# Mutating a helical minibinder against a DUF1801 protein

The target was a DUF1801 domain-containing protein from Bacteroidota. Its binding site spanned several strands and their neighbouring loops.

Target sequence: MNAQVTDYINNAPDAQRALLQELRELIRQALPAVQEQFKWGRPVFSAGPDVAYLKTAKAYVTLGFFDAARLHEDLHLLDGTGQSMRHIKLRRPADIDRARLTQWLQVLAA

Starting 87-residue minibinder: DDMEEFFKAMDLMAEVVGDKEEFEEYVDENLEYFFELFQFFLKIRKKLGKKSFSGFTFAEFLEKYGDEVPEKYKEVAEELKKLWERR

Predicted starting complex, target first:
């Protein structure tokens, strides 16, 4: 576990903190060998290349991906423009689709 | 690291725009295009012999070189100019 990632999460507002904690655990469970880094002012998760990042916004948490084109048909389910850097917004725990996100993370880390 | 310099430039710009939340949301929605636009300006800066944006902000590059950006970035560049002008 990376101490700067822990500090980022602990300093988030209560609602976003719970979301960040759940997403951090989901990423680690989906990718047991993942490296947690803190760079660019945010948590970044790497499996060799960078796979995903977390960012706190005012009303949501962003789970972002660096190579989203590899999700093929599922790319259209992501927010943002472009082919590679896409994201989803999570406003409440119910927004976290654990099975789908696990599948996406495992594809992007392979 | 281009990504680190990019995010530093975006953070600096966010502190001086009129609506920081609107700016940050627009950057987040178009992150790839903003990063590629930033890399385009890095190429121009390198040709000019500059080592950082310390002498030019991202907005100053947009003002001076915005008409030279590739077509695919023109919409993003134009919207960024609107956000900047409202500061």
């Amino acid at each position: 576990m990376n101490a700067q990632v822990t500090d980022y999460i602990n300093n988030a507002p209560d609602a976003q903190r719970a979301l960040l904690q759940e997403l951090r655990e989901l990423i680690r469970q989906a990718l047991p060998a993942v490296q947690e880094q803190f760079k660019w002012g945010r948590p970044v998760f790497s499996a060799g290349p960078d796979v995903a990042y977390l960012k706190t916004a005012k009303a949501y948490v962003t789970l972002g991906f660096f190579d989203a084109a590899r999700l093929h048909e599922d790319l259209h389910l992501l927010d943002g423009t472009g082919q590679s850097m896409r994201h989803i917004k999570l406003r409440r725990p119910a927004d976290i689709d654990r099975a789908r996100l696990t599948q996406w993370l495992q594809v992007l880390a392979a | 690291d281009d990504m680190e310099e990019f995010f530093k430039a975006m953070d600096l710009m966010a502190e001086v725009v009129g609506d920081k939340e609107e700016f940050e949301e627009y950057v987040d929605e178009n992150l790839e295009y903003f990063f590629e636009l930033f890399q385009f300006f890095l190429k121009i800066r390198k040709k000019l012999g500059k080592k950082s944006f310390s002498g030019f902000t991202f907005a100053e590059f947009l003002e001076k070189y915005g008409d030279e950006v590739p077509e695919k970035y023109k919409e993003v560049a134009e919207e960024l100019k609107k956000l900047w002008e409202r500061r």

The target's strands offered basic and polar side chains, including Arg42, Lys55, Thr62 and Lys89, while its loops supplied Trp40 and the stretch from Asp79 to Met85. All structures and binding outcomes here were computed, and none was measured. Each mutant was built on and compared with the working design, meaning the best so far, initially the starting sequence.

## N30S/L31V

Binder Asn30 hydrogen-bonded to target Thr81, and Leu31 lay against target Met85. Shortening both decreased predicted affinity. Val31 still reached the methionine, but Ser30 only grazed the threonine, so the lost hydrogen bond may have contributed.

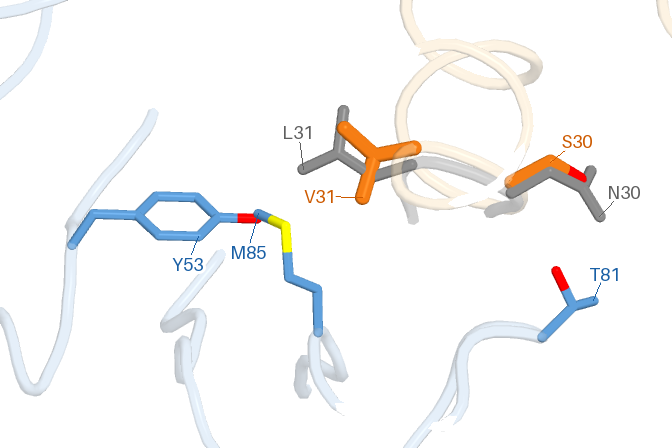
L31V and N30S (old side chains gray, new orange) with target Tyr53, Thr81 and Met85 (blue). Throughout, dashed lines are the polar contacts of just the one model drawn; the description keeps to bonds found in a majority of the models.

## E4K/E29K

Binder Glu4 touched target Trp40, while Glu29 bonded to target Thr81, His87 and Lys89. With both charges reversed, predicted affinity decreased. Lys4 made little contact and Lys29 held only the threonine. Extra positive charge probably suited this basic site poorly.

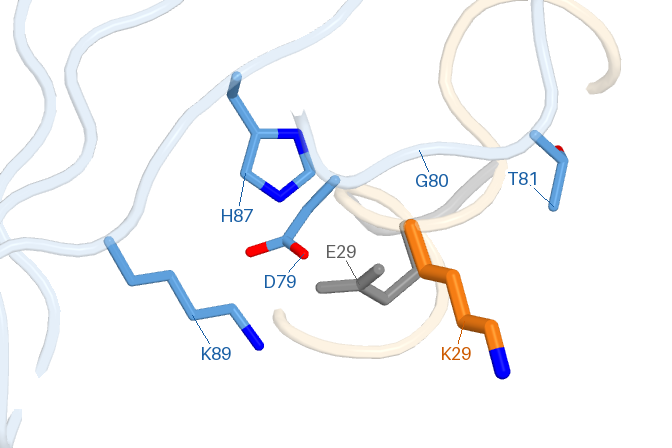
E29K with target Thr81, His87 and Lys89.

## E21D/D28N/N30Q

Binder Glu21 and Asp28 formed salt bridges with target Lys58 and Lys55, respectively, and Asn30 bonded to target Thr81. Predicted affinity fell. Both bridges disappeared, and although Gln30 still bonded to the threonine, binder Glu29 lost its backbone bonds there. Any of these losses could have mattered.

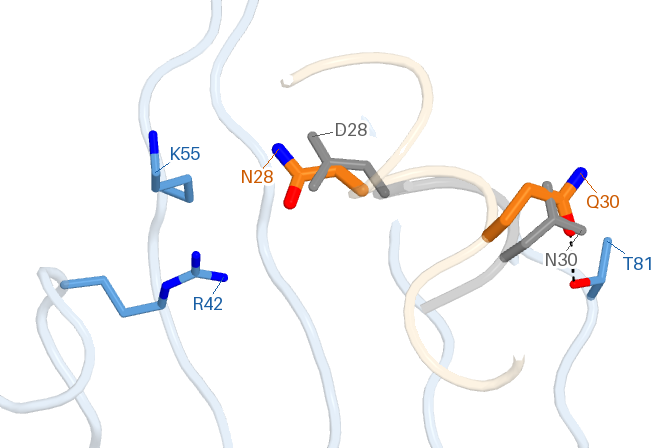
D28N and N30Q near target Arg42, Lys55 and Thr81.

## D1R/M3I/E29Q

Binder Asp1 brushed target Trp40, Met3 spanned target Trp40 and Met85, and Glu29 engaged target Thr81, His87 and Lys89. Predicted affinity decreased sharply. Arg1 made no lasting contact, Ile3 reached only the tryptophan, and Gln29 lost the histidine and traded its salt bridge for a hydrogen bond. No single mutation could be blamed.

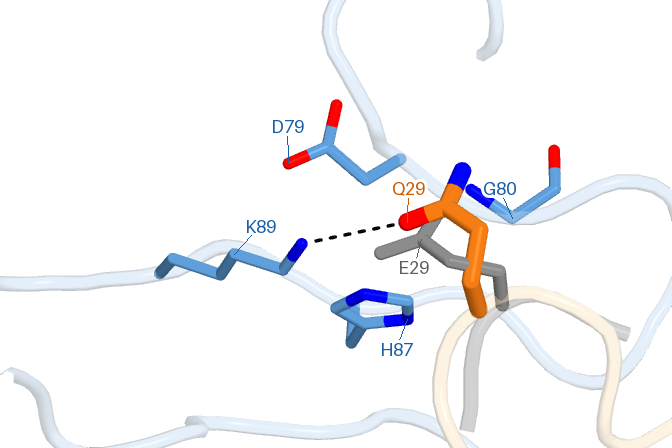
E29Q beside target His87 and Lys89.

## E4D/L31N

Binder Glu4 rested on target Trp40, and Leu31 on target Met85. The mutant had lower predicted affinity. Both contacts survived, though a polar asparagine was plausibly a poorer partner than leucine for the hydrophobic methionine.

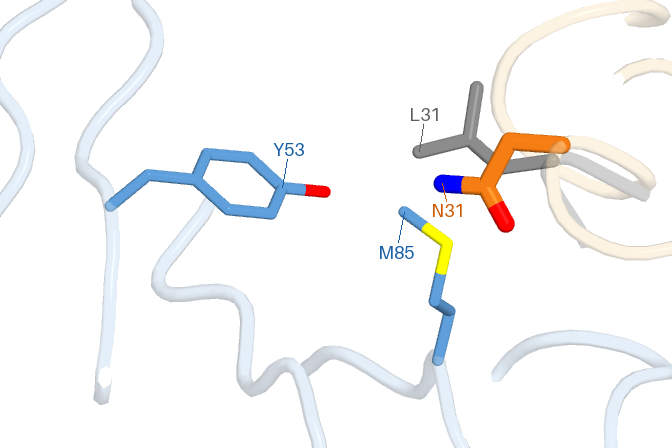
L31N with target Tyr53 and Met85.

## G18E/D28E/E29Q

Binder Gly18 lay in a loop without steady target contact, Asp28 paired with target Lys55, and Glu29 bonded to target Thr81, His87 and Lys89. Predicted affinity increased, and this became the working design.

Glu18 stayed off the target. Glu28, one carbon longer than aspartate, now packed against and hydrogen-bonded to target Thr62, while Gln29 kept only a backbone bond to target Thr81. The salt bridges from binder positions 21, 28 and 29 all vanished. The new reach may have outweighed them, since exposed ion pairs often add little, but the mutations were not separated.

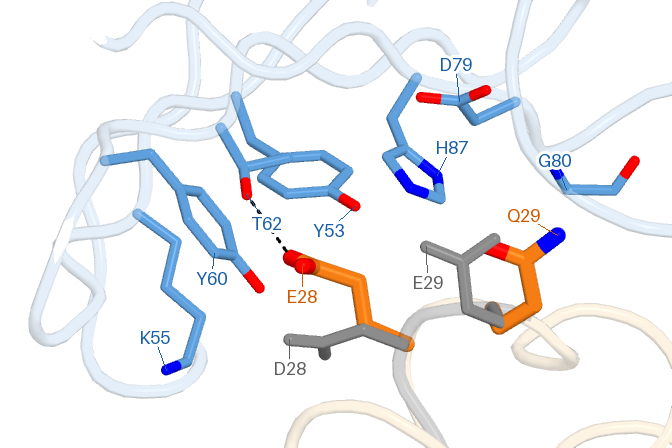
E29Q and D28E among target Lys55, Thr62 and His87.

## E4V/N30S/L31W

Binder Glu4 now hydrogen-bonded to target Trp40 and Asn30 to target Thr81, while Leu31 touched target Tyr53 and Met85. Predicted affinity dropped steeply. The complex could not be modelled reliably, so crowding by the bulky Trp31 was only a guess.

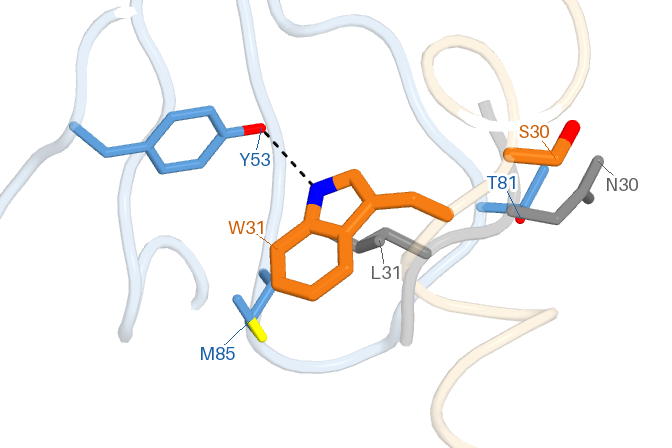
L31W and N30S with target Tyr53, Thr81 and Met85.

## A9S/E79K

Neither Ala9 in the binder's first helix nor Glu79 in its fourth had a steady target contact. Predicted affinity increased, and both mutations joined the working design. The new residues also stayed off the interface, so contacts did not explain the gain.

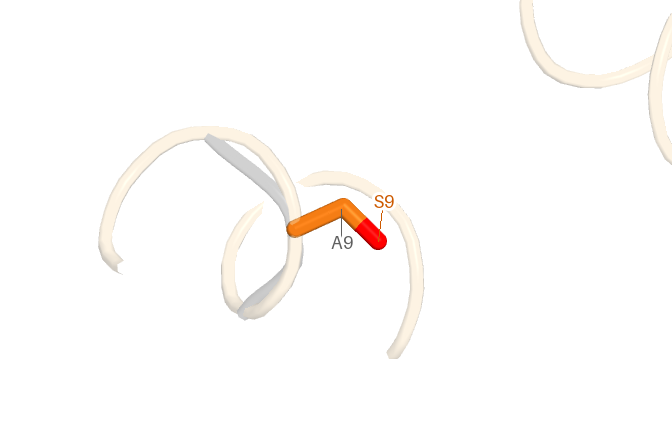
A9S, with no target residue close enough to draw.

## F7E/E32D

Binder Phe7 lay against target Trp40 and Arg42, and Glu32 hydrogen-bonded to the backbone of target Gln83, Ser84 and Met85. A large decrease in predicted affinity followed. Asp32 kept those bonds and Glu7 gained a salt bridge to the arginine, but binder Glu28 left target Thr62 and Leu31 left target Tyr53. Placing charge against the tryptophan, or holding the loop with a shorter side chain, may have been costly.

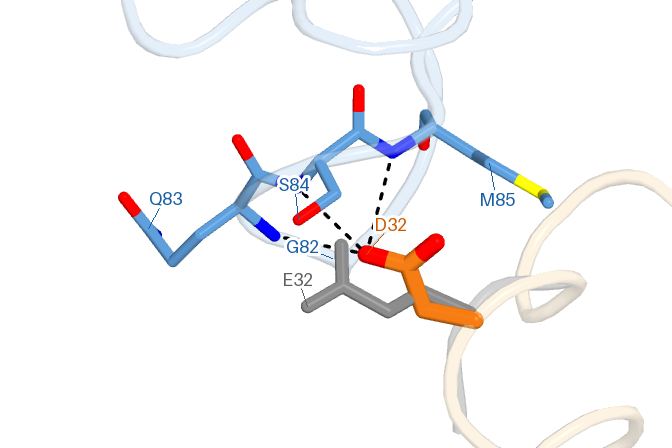
E32D at target Gly82, Gln83, Ser84 and Met85.

## F7L/E28D

Binder Phe7 covered target Trp40 and Arg42, while Glu28 reached target Thr62. Predicted affinity went down. Leu7 retained only the tryptophan, Asp28 returned to target Lys55, and binder Leu31 lost target Tyr53. The salt bridge apparently could not repay those losses.

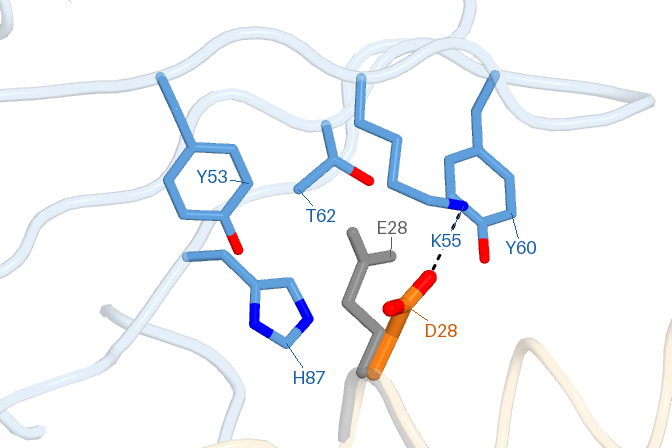
E28D with target Tyr53, Lys55 and Thr62.

## E21I/E28D/Q29L

Binder Glu21, Glu28 and Gln29 contacted target Lys58, Thr62 and Thr81, respectively. Replacing them decreased predicted affinity. Ile21 and Leu29 kept those partners, whereas Asp28 switched to target Lys55 and binder Leu31 lost target Tyr53, making the shorter acid a reasonable suspect.

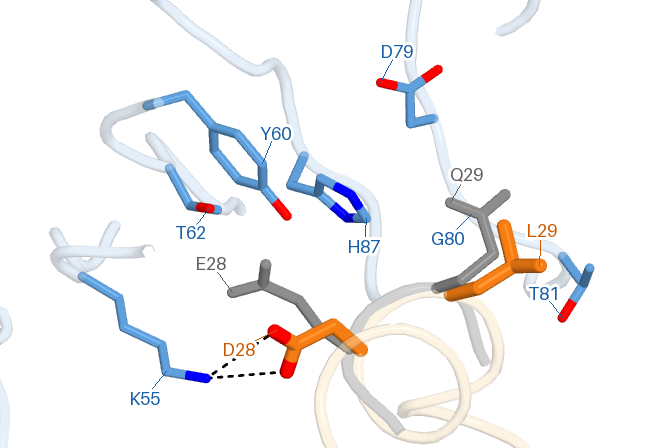
Q29L and E28D near target Lys55, Thr62 and Thr81.

## E28D/Q29V/Y33W

Binder Glu28 held target Thr62, and Gln29 bonded to target Thr81, which binder Tyr33 only grazed. Predicted affinity decreased greatly. Val29 kept the backbone bond and Trp33 settled against that threonine, but Asp28 merely brushed target His87. An acid left without a partner may have added to the cost.

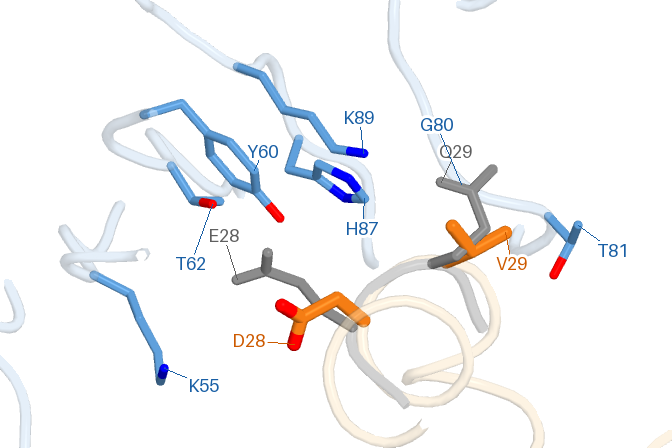
Q29V and E28D with target Thr62, Thr81 and His87.

## E4I/E25D

Binder Glu4 by now scarcely reached target Trp40, while Glu25 formed a salt bridge with target Lys89. Predicted affinity declined. Ile4 remained marginal, Asp25 bonded to target Tyr60 instead, and binder Glu28 moved from target Thr62 to Arg42. Aspartate was probably too short to preserve the arrangement.

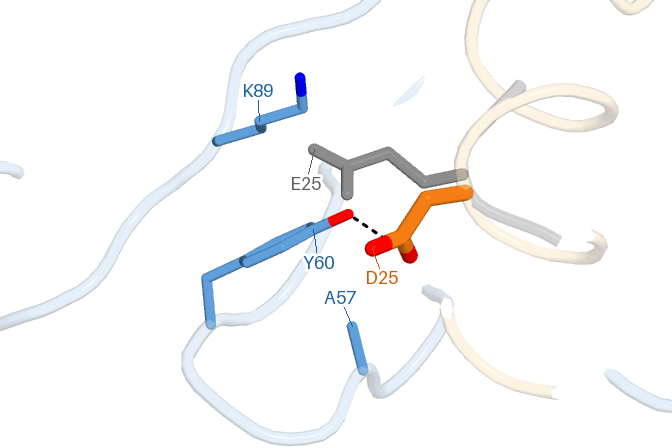
E25D with target Ala57, Tyr60 and Lys89.

## M3V/F7I

Binder Met3 and Phe7 shared target Trp40 and also touched target Met85 and Arg42, respectively. Predicted affinity was essentially unchanged, so the working design stayed. Both new residues touched only the tryptophan, but binder Phe6 joined them, perhaps compensating. Binder Glu28 exchanged target Thr62 for Arg42 and Lys55, suggesting that its threonine contact was replaceable.

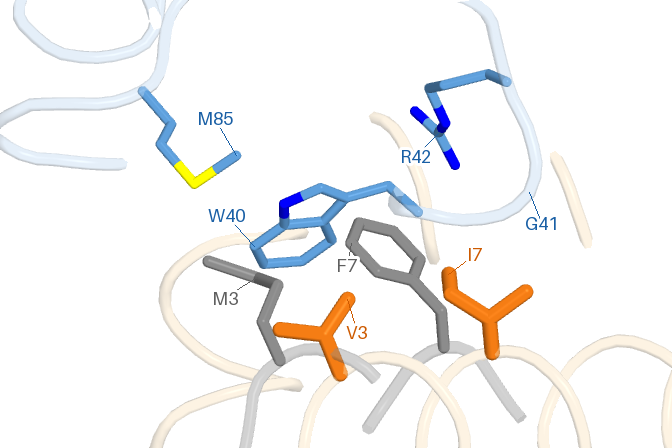
F7I and M3V around target Trp40, Arg42 and Met85.

## M3F/E28Q

Binder Met3 contacted target Trp40 and Met85, and Glu28 bonded to target Thr62. This pair lowered predicted affinity. Phe3 added target Phe66 and Gln28 turned to target Tyr53 and His87, but binder Phe35 lost the target methionine. The new ring may have displaced existing packing.

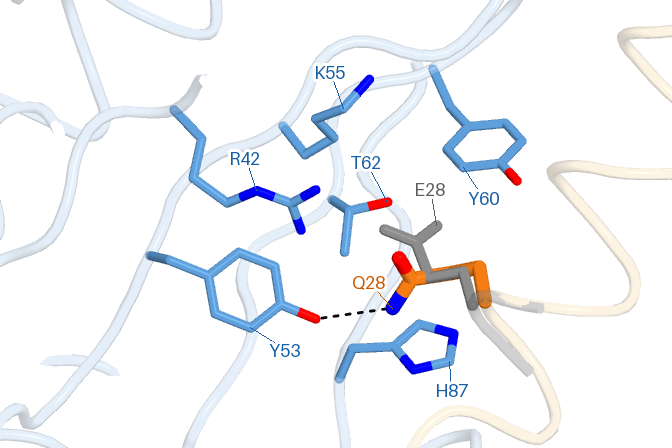
E28Q among target Tyr53, Thr62 and His87.

## E28D/Q29E/K79E

These reversions replaced binder Glu28 (on target Thr62), Gln29 (on target Thr81) and the noncontacting Lys79. Predicted affinity decreased. Salt bridges to target Lys55 and Lys89 returned while contacts with target Thr62 and Tyr53 disappeared, apparently a poor trade, though the distant reversion could also have contributed.

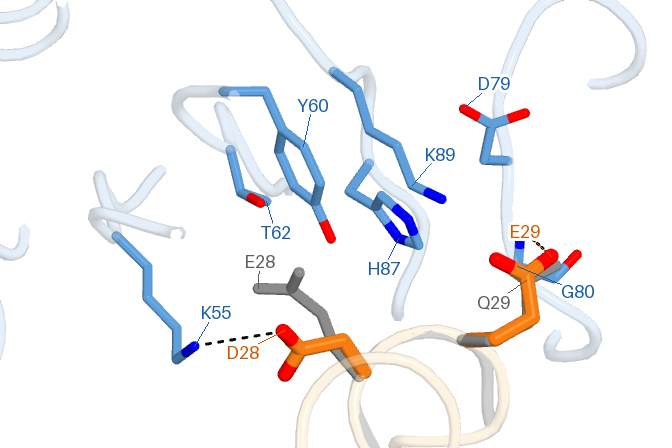
Q29E and E28D with target Lys55, Thr62 and Lys89.

## M3F/Q29E

Binder Met3 sat against target Trp40 and Met85, and Gln29 bonded to the backbone of target Thr81. The result was a decrease in predicted affinity. Phe3 kept both partners and Glu29 added target Gly80, His87 and Lys89, yet binder Glu28 left target Thr62. Binder Phe35 again lost target Met85, consistent with crowding by Phe3.

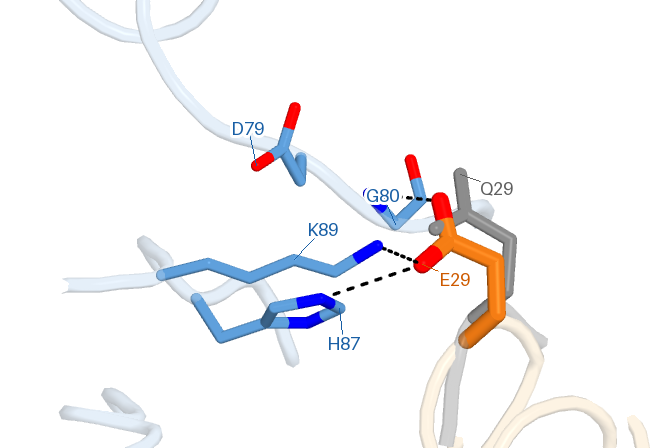
Q29E beside target Gly80, His87 and Lys89.

## E21R/N30Q/L31K

Binder Glu21 touched target Lys58, Asn30 bonded to target Thr81, and Leu31 nestled against target Tyr53 and Met85. Predicted affinity plunged, and no trustworthy binding geometry emerged. Added positive charge near target lysines, or in a hydrophobic contact, was a plausible cause.

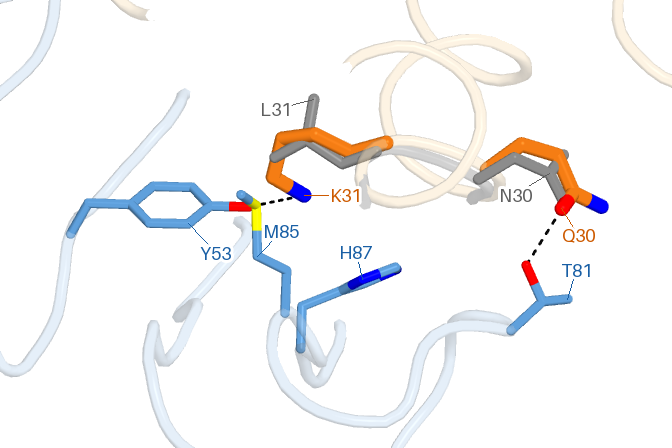
L31K and N30Q near target Tyr53, Thr81 and Met85.

## S9A/Q29F/K79E

Binder Ser9 and Lys79 lay off the interface, while Gln29 bonded to target Thr81. Predicted affinity decreased. Phe29 kept that backbone bond and spread over target Asp79 to Thr81, but binder Glu28 left target Thr62. Undoing the earlier A9S/E79K gain could account for the result without implicating phenylalanine.

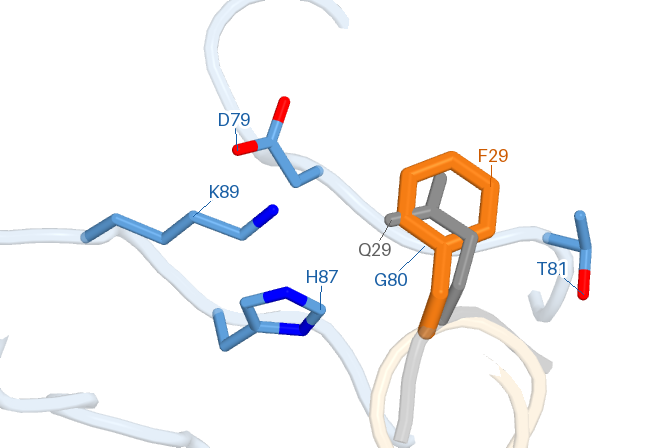
Q29F with target Asp79, Gly80 and Thr81.

## The final design and what the target wants

The best design carried A9S/G18E/D28E/E29Q/E79K, with predicted affinity far above that of the start.

Final sequence: DDMEEFFKSMDLMAEVVEDKEEFEEYVEQNLEYFFELFQFFLKIRKKLGKKSFSGFTFAEFLEKYGDEVPEKYKEVAEKLKKLWERR

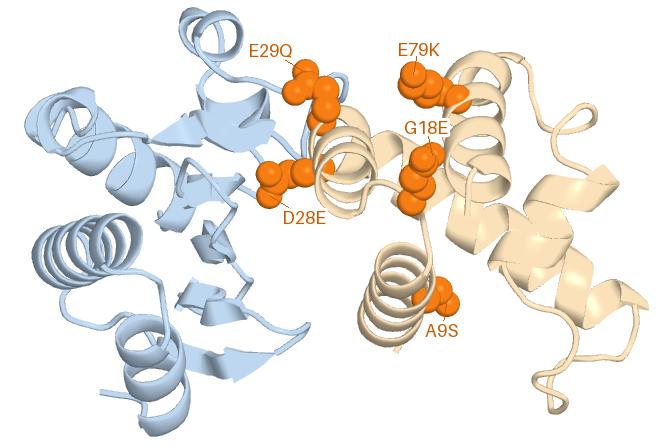
The final complex, with the target pale blue, the binder pale orange and side chains changed from the start as orange spheres.

The predictions favored an interface carried mainly by the binder's second helix. Long acids suited the strands, with binder Glu25 reaching target Lys89 and Glu28 reaching target Thr62. Along the target loop, the backbone of binder Gln29 and the small amide Asn30 held Thr81, while binder Glu32 bonded to the backbone from Gln83 to Met85.

They also favored hydrophobic cover, with binder Leu31 and Phe35 on target Met85 and binder positions 3 and 7 on target Trp40. There, valine with isoleucine served about as well as methionine with phenylalanine. Away from the interface, binder Ser9 and Lys79 were favored as a pair.

The predictions disfavored combinations that shortened the binder's acids at 25, 28 or 32, replaced Leu31, put phenylalanine at 3 or an acid at 7, or brought positive charge into the interface. Because every mutant combined mutations, these preferences remain inferences. Extra salt bridges alone were a poor guide to predicted affinity.